Edits to a nanobody designed against a bacterial flavoprotein domain-containing protein

Target sequence: MFDILVLLPCTGNTIAKLANGITDTPALMAAKAHLRNNRPLLISLSTNDALGMNMKNIGILMNTKHIFFIPFAQDNPGKKPNSMISHTELLIPSIEAALEGRQIQPVIGGAPCVE

Starting nanobody (VHH) sequence: QVQLVESGGGPVEAGGSLRLSCAASGRTFSNIWLAWFRQAPGKEREFLSVLIGSTKITSIADSVKGRFTMSRDPAKITVYLQMNGLKPEDTAVYYCAAEYVDDDGVLVINLKELDWGQGTQVTVSS

This is the structural model for those sequences.
């Protein structure tokens, strides 16, 4: 019924490895197996390097079939300008959209109920 | 496997409130995620709310947002579903579901492998 895998949190290291096909952890092995079966993978992004070196890896994953994101945003743009985290209160709506093959919108900036 | 016991269902008049409880067996909150679902007659199970016990993460479905609230008892492995402003369309069997997740810094949540309670009936009269 609910055939979906969620990575929570999905850290910068995990983002980079997933984007580059590295499967050296149980989490990455599970994600690869899930995607190979054309089943949705939902990512809860959490990394201090989202707008830095990991921006390219996030771009790869956002452009990958069957990968969906919980909406995310900069959590502290004044003090941590490259950091982004997911609006995890949107976990259930994100799961429902991903099961239908849809990316919940807006994917960046997130829901009005932040905080 | 996790054993789950729901309670608190029953008949209620439209506009009324109920609080459902789900007690989980034998483990701590540190690596469990708990969810509420419901199933109305002739419909598929609907995901209502989730709490991930090792974090402050909660989520609730848009269909019940503002009326239903999920919470936990800090002293027990028990979660609650507070249901306010009940409507006849909320009539359903309400299920608690759970899975313990690996405690290795990345939660891999596989919704296909949930453990389920037996359910508790909520009937909302008009």
């Amino acid at each position: 019924m609910f055939d979906i895998l969620v990575l929570l949190p999905c850290t910068g290291n995990t983002i980079a490895k997933l984007a580059n096909g590295i499967t050296d952890t149980p989490a990455l092995m599970a994600a690869k197996a899930h995607l190979r079966n054309n089943r949705p993978l939902l990512i809860s992004l959490s990394t201090n390097d989202a707008l830095g070196m990991n921006m390219k890896n996030i771009g790869i994953l956002m452009n990958t079939k069957h990968i969906f994101f919980i909406p995310f945003a900069q959590d502290n743009p004044g003090k941590k300008p490259n950091s982004m985290i997911s609006h995890t209160e949107l976990l259930i709506p994100s799961i429902e959209a991903a099961l239908e093959g849809r990316q919940i919108q807006p994917v960046i900036g997130g829901a009005p109920c932040v905080e | 496997q996790v054993q789950l016991v729901e309670s608190g269902g029953g008949p209620v008049e439209a506009g009324g409130s109920l609080r459902l409880s789900c007690a989980a067996s034998g483990r701590t909150f540190s690596n469990i995620w708990l969810a509420w679902f419901r199933q109305a007659p002739g419909k598929e199970r609907e995901f209502l709310s989730v709490l991930i016990g090792s974090t402050k993460i909660t989520s609730i479905a848009d269909s019940v947002k503002g009326r239903f609230t999920m919470s936990r008892d800090p002293a027990k492995i028990t979660v609650y579903l507070q249901m306010n402003g009940l409507k006849p369309e909320d009539t359903a069997v309400y299920y608690c579901a759970a899975e313990y997740v690996d405690d290795d810094g990345v939660l891999v949540i596989n919704l296909k492998e949930l453990d389920w309670g037996q359910g508790t009936q909520v009937t909302v009269s008009s």

The site on the flavoprotein domain-containing protein comprised a largely hydrophobic strand, Asp3 to Leu8, flanked by Phe2 and Pro9, together with helical Ala27 and His34 and a loop and helix spanning Thr88 to Glu96. Below, target residues are labelled as such, and all others belong to the binder. Numbering is sequential along each chain and follows no antibody scheme.

In the starting design, CDR3 ran alongside the strand, with Leu107, Ile109 and Leu111 forming backbone hydrogen bonds to target Leu8, Val6 and Ile4, respectively. Framework Phe47 lay against target Phe2, Ile92 and Ile95, while CDR2 met the loop and helix. Each step edited the best design so far, called the template. All complexes were modelled, and the binding outcomes were predicted from them, not measured.

Step 1. I52M and T58N in CDR2 were combined with V106M and I109F in CDR3. Ile52, Val106 and Ile109 had contacted target Leu8, Ala27 and Val6, respectively, and Thr58 had grazed target Thr88 and Glu89. The variant was a poorer predicted binder. Phe109 stayed on target Val6, but Met52 had no stable partner and Met106 moved to target Pro9. Lost packing may have contributed, although no edit was isolated.

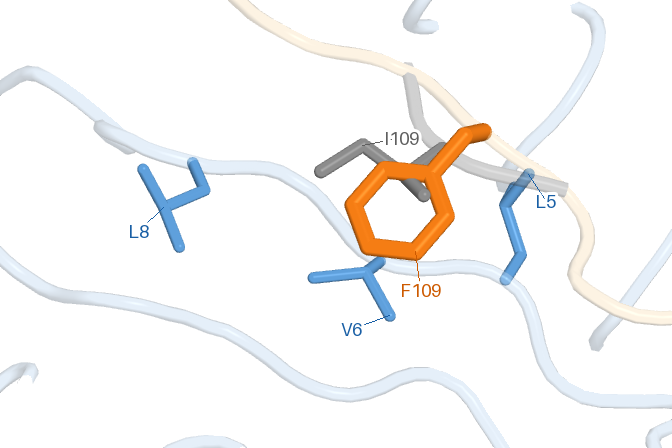
I109F beside target Leu5, Val6 and Leu8, with the old side chain gray, the new one orange and target residues blue. Only one of the repeated predictions is pictured each time, with dashes for its possible hydrogen bonds; the text counts only contacts that most of the models share.

Step 2. I109L was made alone, where isoleucine had both bonded to and rested against target Val6. The design was superior by the score and became the template. Leu109 kept the same contacts, so they did not explain the gain; moving the branch point away from the backbone may have eased the fit.

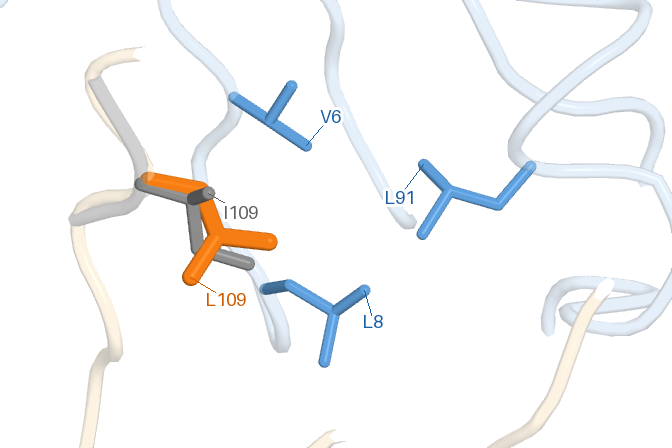
I109L with target Val6, Leu8 and Leu91.

Step 3. L109R replaced the leucine on target Val6 with a long, charged residue. It was predicted to destabilize the complex severely. Arg109 lay against target Leu5 without the former backbone bond, and Leu107 lost its bond to target Leu8. The cost of burying a charge among nonpolar groups probably disrupted the strand pairing.

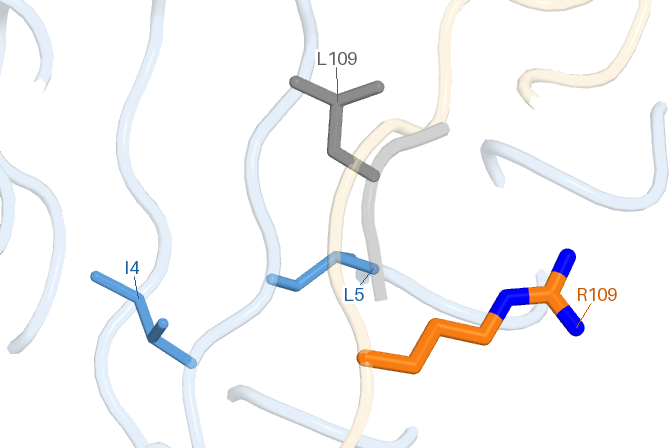
L109R near target Ile4 and Leu5, with the old binder overlaid on the new pose.

Step 4. V108H altered a CDR3 valine nestled among target Leu5, Leu7 and Ala27. The edit was expected to hurt. His108 formed a hydrogen bond to target Asp3 but retained only target Leu5 of the earlier partners, and Ile57, Leu109 and Asn110 also lost packing. In this template, the polar bond apparently did not repay those losses.

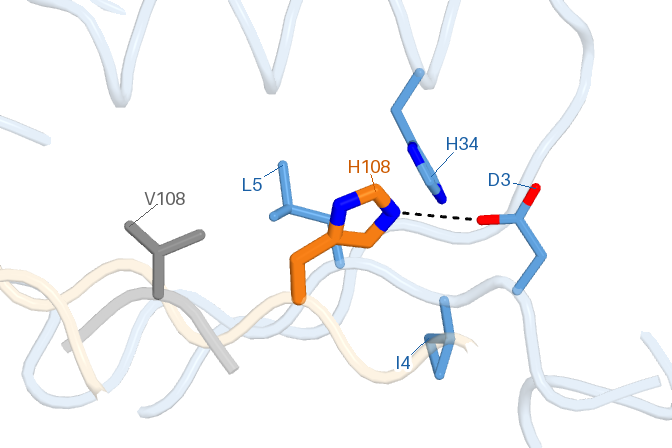
V108H with target Asp3, Leu5 and His34, with the old binder overlaid on the new pose.

Step 5. N31D added a negative charge in CDR1, where Asn31 had made no lasting target contact. The result was inferior by the score. Asp31 likewise stayed off the target, while Lys112 lost its salt bridge to target Asp3. Local contacts offered no explanation for this indirect change.

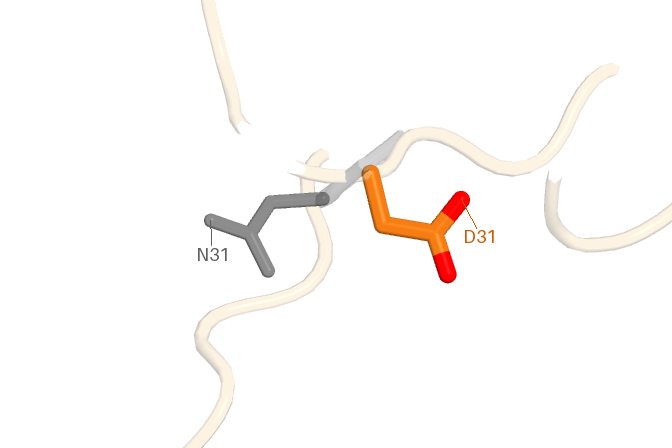
N31D, with no target residue near enough to be drawn.

Step 6. I57V, G105A, L109N and K112L were introduced together. Ile57 had touched target Leu8 and Thr88, Gly105 had brushed target Pro9, and Leu109 had paired with target Val6. Lys112 had bonded to the backbone of target Phe2 and formed the salt bridge. This was a far poorer predicted binder. Val57 kept only target Thr88, and the three edited CDR3 residues had no stable contacts, suggesting that the loop had partly peeled away.

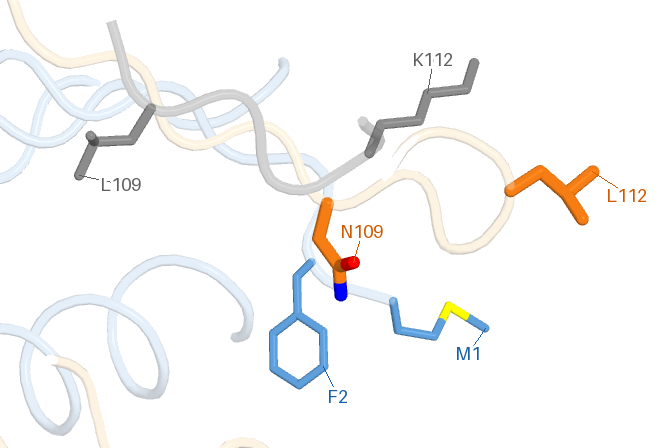
L109N and K112L near target Met1 and Phe2, with the old binder overlaid on the new pose.

Step 7. L109V and L111I placed beta-branched residues where Leu109 had covered target Val6 and Leu111 had met target Phe2, Ile4 and Ile95. The pair was predicted to destabilize the complex. Both backbone bonds survived, but Val109 lost its packing and Ile111 exchanged target Ile95 for target Val6. The reach of leucine seemed useful at one or both positions.

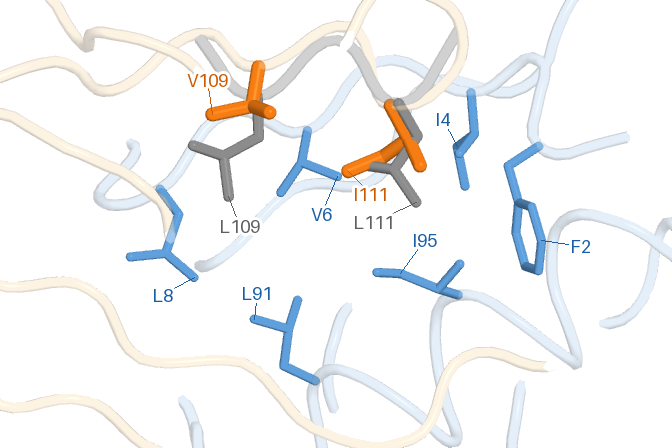
L109V and L111I with target Phe2, Ile4, Val6 and Ile95.

Step 8. L107D changed a residue that had engaged target Leu8 through both backbone and side chain. By the score, the variant was markedly inferior. Asp107 preserved the hydrogen bond, but neither it nor Ile57 packed against that leucine. A carboxylate was probably costly to desolvate beside this nonpolar surface, even with the backbone paired.

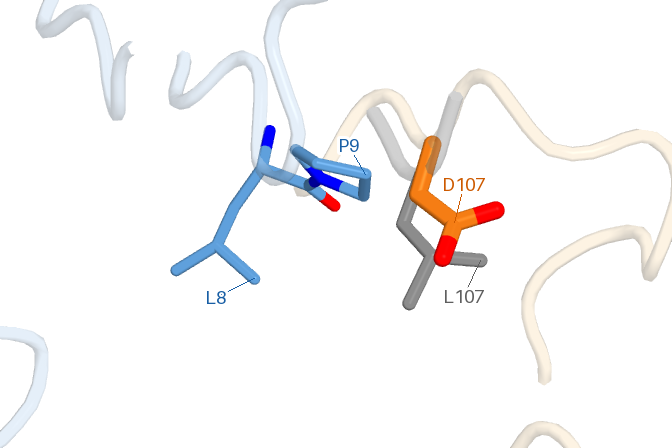
L107D beside target Leu8 and Pro9.

Step 9. S59R, D103W, L111W and K112F introduced bulky side chains. Ser59 had hydrogen-bonded to the backbone of target Glu89, Leu91 and Ile92, and Asp103 had skimmed target Pro26 and Ala27. Leu111 and Lys112 had held target Phe2 to Ile4. The combination was expected to hurt greatly. No reliable arrangement of the complex emerged, so new contacts could not be assigned. Crowding at position 59 or 111 was a plausible but untested cause.

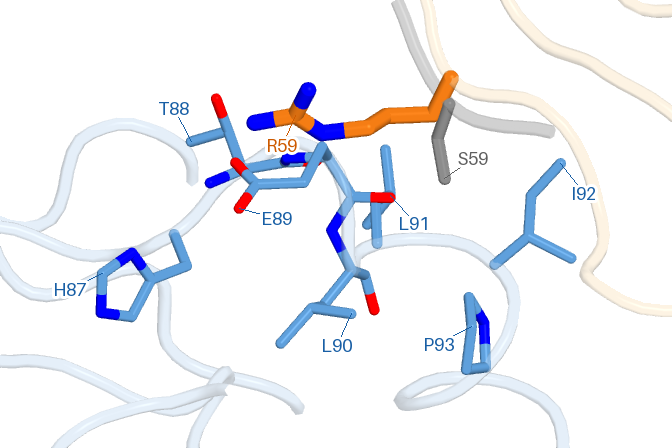
S59R overlaid on the earlier design's pose, with target His87 to Pro93.

Step 10. D103M, G105P, L107M and L109Q all lay in CDR3. Asp103 and Gly105 had made only glancing contacts, whereas the leucines had covered target Leu8 and Val6. A poorer predicted binder resulted. Met107 and Gln109 kept their backbone bonds without the packing, and the Lys112 salt bridge disappeared. A new contact between Trp33 and target Leu91 apparently did not compensate.

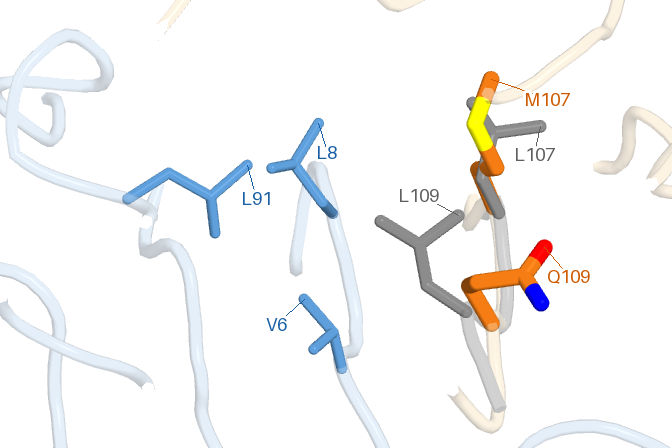
L107M and L109Q with target Val6, Leu8 and Leu91.

Step 11. G105T was paired with V108H, still on the template from step 2. Gly105 had brushed target Pro9, and Val108 had contacted target Leu5, Leu7 and Ala27. The design was a better predicted binder and became the template. Thr105 formed a backbone bond to target Leu8 and rested on target Pro9, while His108 bonded to target Asp3 and lay against target Leu5 and His34. The pairing had slipped by two residues, placing Leu107 opposite target Val6 and Leu109 opposite target Ile4. Asp62 also reached target Pro93. Since V108H alone had been unfavorable, Thr105 probably supported a register that accommodated the histidine, although G105T was never tested alone.

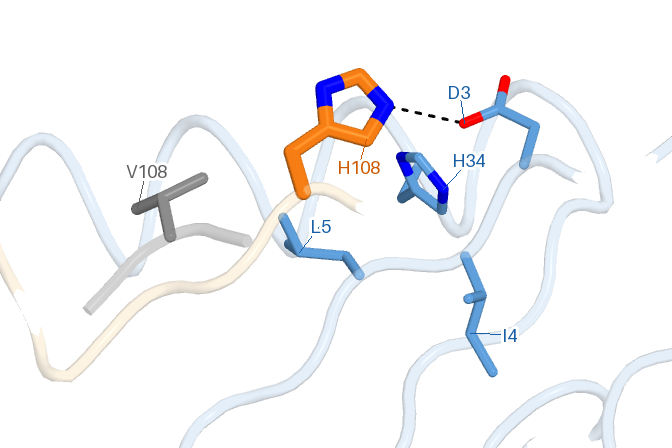
V108H with target Asp3, Ile4, Leu5 and His34, with the old binder overlaid on the new pose.

Step 12. L111P replaced a leucine that now touched only target Phe2. Strong destabilization was predicted. Pro111 contacted target Met1 and Phe2, but Phe47 lost target Phe2 as Phe37 regained it, and Leu107 no longer packed against target Val6. Proline restricts the backbone and lacks an amide hydrogen, which may have distorted the end of the paired segment.

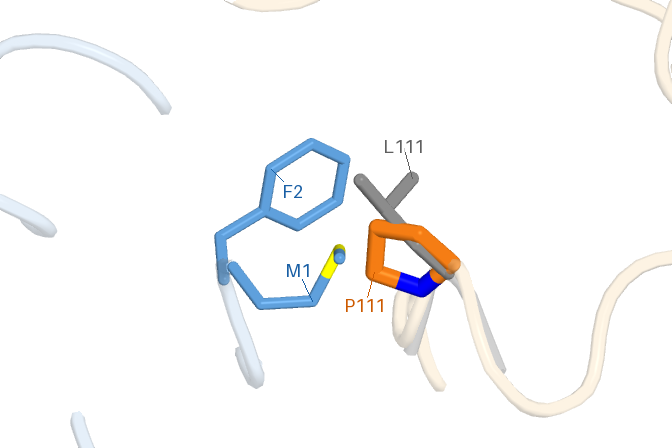
L111P beside target Met1 and Phe2.

Step 13. K56G, V101L, L107M and L109I were made together. Lys56 and Val101 had lacked stable contacts; Leu107 had paired with target Val6, and Leu109 had touched target Ile4, Val6 and Ile95. The set was expected to help and was carried forward. With their backbone bonds intact, Met107 reached target Leu91 and Ile109 packed against target Phe2 and Ile4. Leu101 grazed target Leu8, Gly56 remained free, and Thr105 left target Pro9. The redistributed packing may have suited the new register, but no single edit could be credited.

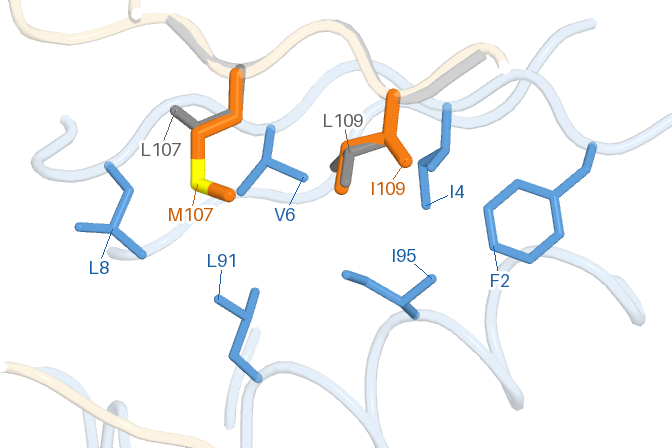
L107M and L109I with target Phe2, Ile4, Val6 and Leu91.

Step 14. I52L and I109L exchanged two isoleucines, the first on target Leu8 and the second on target Phe2 and Ile4. The variant was inferior by the score. Both leucines retained those partners, and Leu109 added target Ile95, so the contacts did not account for the result. Either I52L was costly or the preference seen in step 2 had changed with the template.

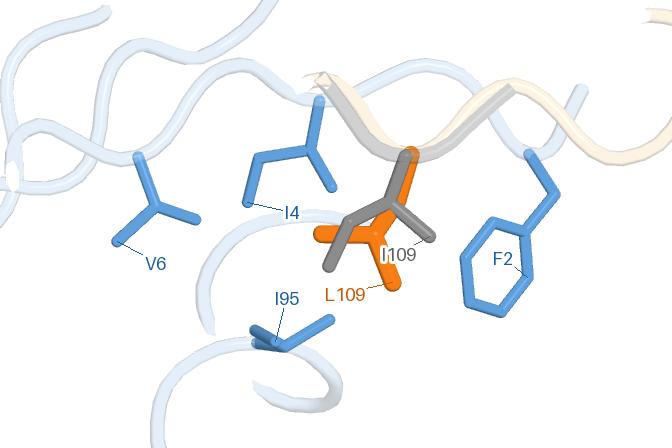
I109L with target Phe2, Ile4, Val6 and Ile95.

Step 15. D103G removed an acidic side chain from a residue in marginal contact with target Ala27. Predicted binding was essentially unchanged, and the template was kept. Gly103 had no stable partner, consistent with a peripheral position that contributed little.

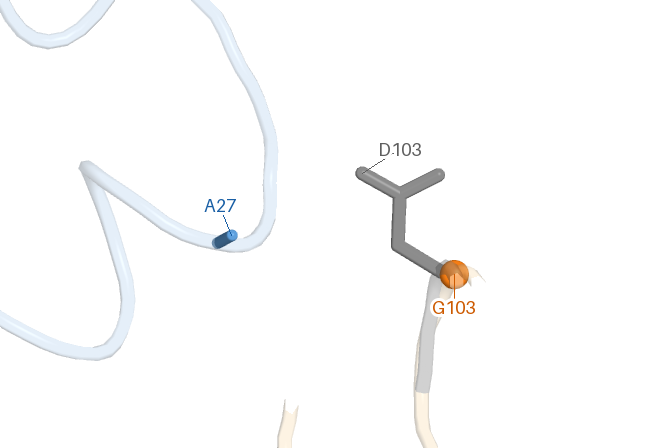
D103G near target Ala27.

Step 16. T58V swapped a hydroxyl for a methyl group on a residue lightly touching target Thr88 and Glu89. The edit was expected neither to help nor to hurt and was not adopted. Val58 made the same faint contacts, suggesting that the hydroxyl was dispensable.

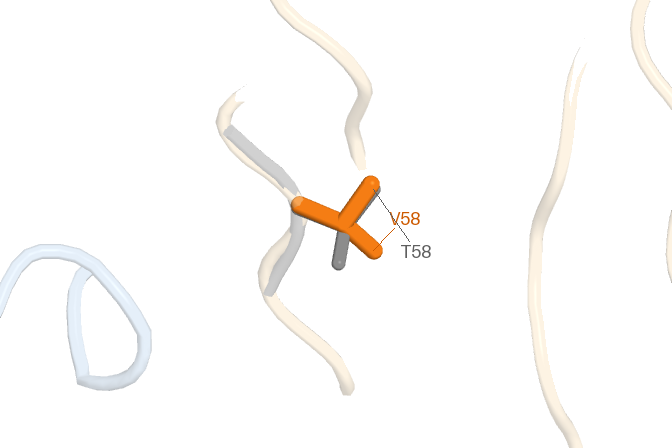
T58V, with no target residue within drawing distance.

Step 17. S59Y, V106Y, M107N and H108F were combined. Ser59 had bonded to the target backbone, Val106 had touched target Leu5 and Ala27, Met107 had engaged target Val6 and Leu91, and His108 had bonded to target Asp3. The variant was a much poorer predicted binder. CDR3 slid back to its original register, with Asn107 opposite target Leu8 and Tyr106 disengaged. Phe108 packed broadly, including against target Leu5, Leu7 and Ala27, while Tyr59 touched target Thr88 and Leu91 without the serine's hydrogen bonds. The aromatic packing probably could not replace the lost polar anchors.

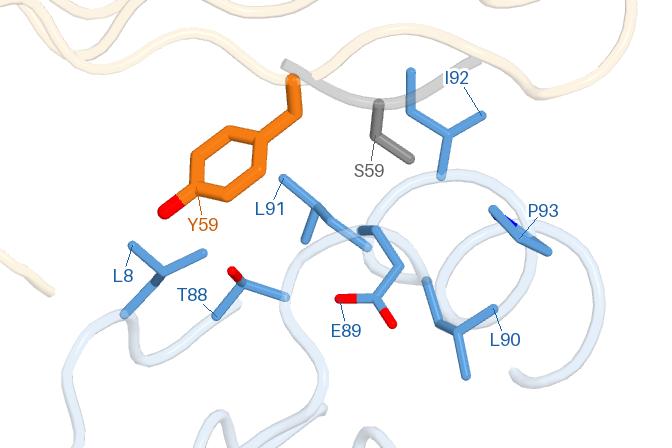
S59Y with target Leu8 and target Thr88 to Pro93.

The best design overall was that of step 13. It carried K56G, V101L, G105T, L107M and V108H, with position 109 restored to isoleucine. It was a far better predicted binder than the starting nanobody, and its interface was modelled with confidence.

Final sequence: QVQLVESGGGPVEAGGSLRLSCAASGRTFSNIWLAWFRQAPGKEREFLSVLIGSTGITSIADSVKGRFTMSRDPAKITVYLQMNGLKPEDTAVYYCAAEYLDDDTVMHINLKELDWGQGTQVTVSS

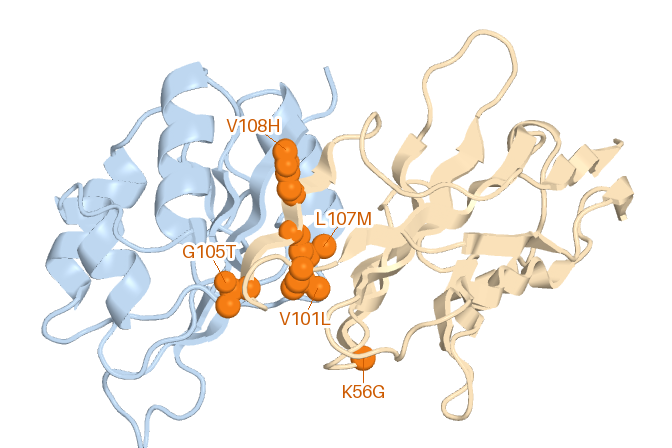
The final complex, with the target pale blue, the binder pale orange and side chains that differ from the start as orange spheres.

For this target, the predictions favored a CDR3 paired along the strand, with the backbones of Thr105, Met107, Ile109 and Leu111 bonded to target Leu8, Val6, Ile4 and Phe2. Nonpolar, non-aromatic side chains were preferred at 107, 109 and 111, with the best shape apparently depending on context. Val106 covered target Leu5 and Ala27, and His108 supplied a bond to target Asp3 but was favored only alongside Thr105. Outside CDR3, the preferred designs retained hydrophobic Phe47, Val50, Ile52 and Ile57, and a small hydrogen-bonding serine at 59. Positions 58 and 103 tolerated the single edits tried. The predictions argued against aspartate at 107, arginine at 109 and proline at 111 and, less certainly because those edits came in groups, against polar amides at 109 and bulky residues at 59.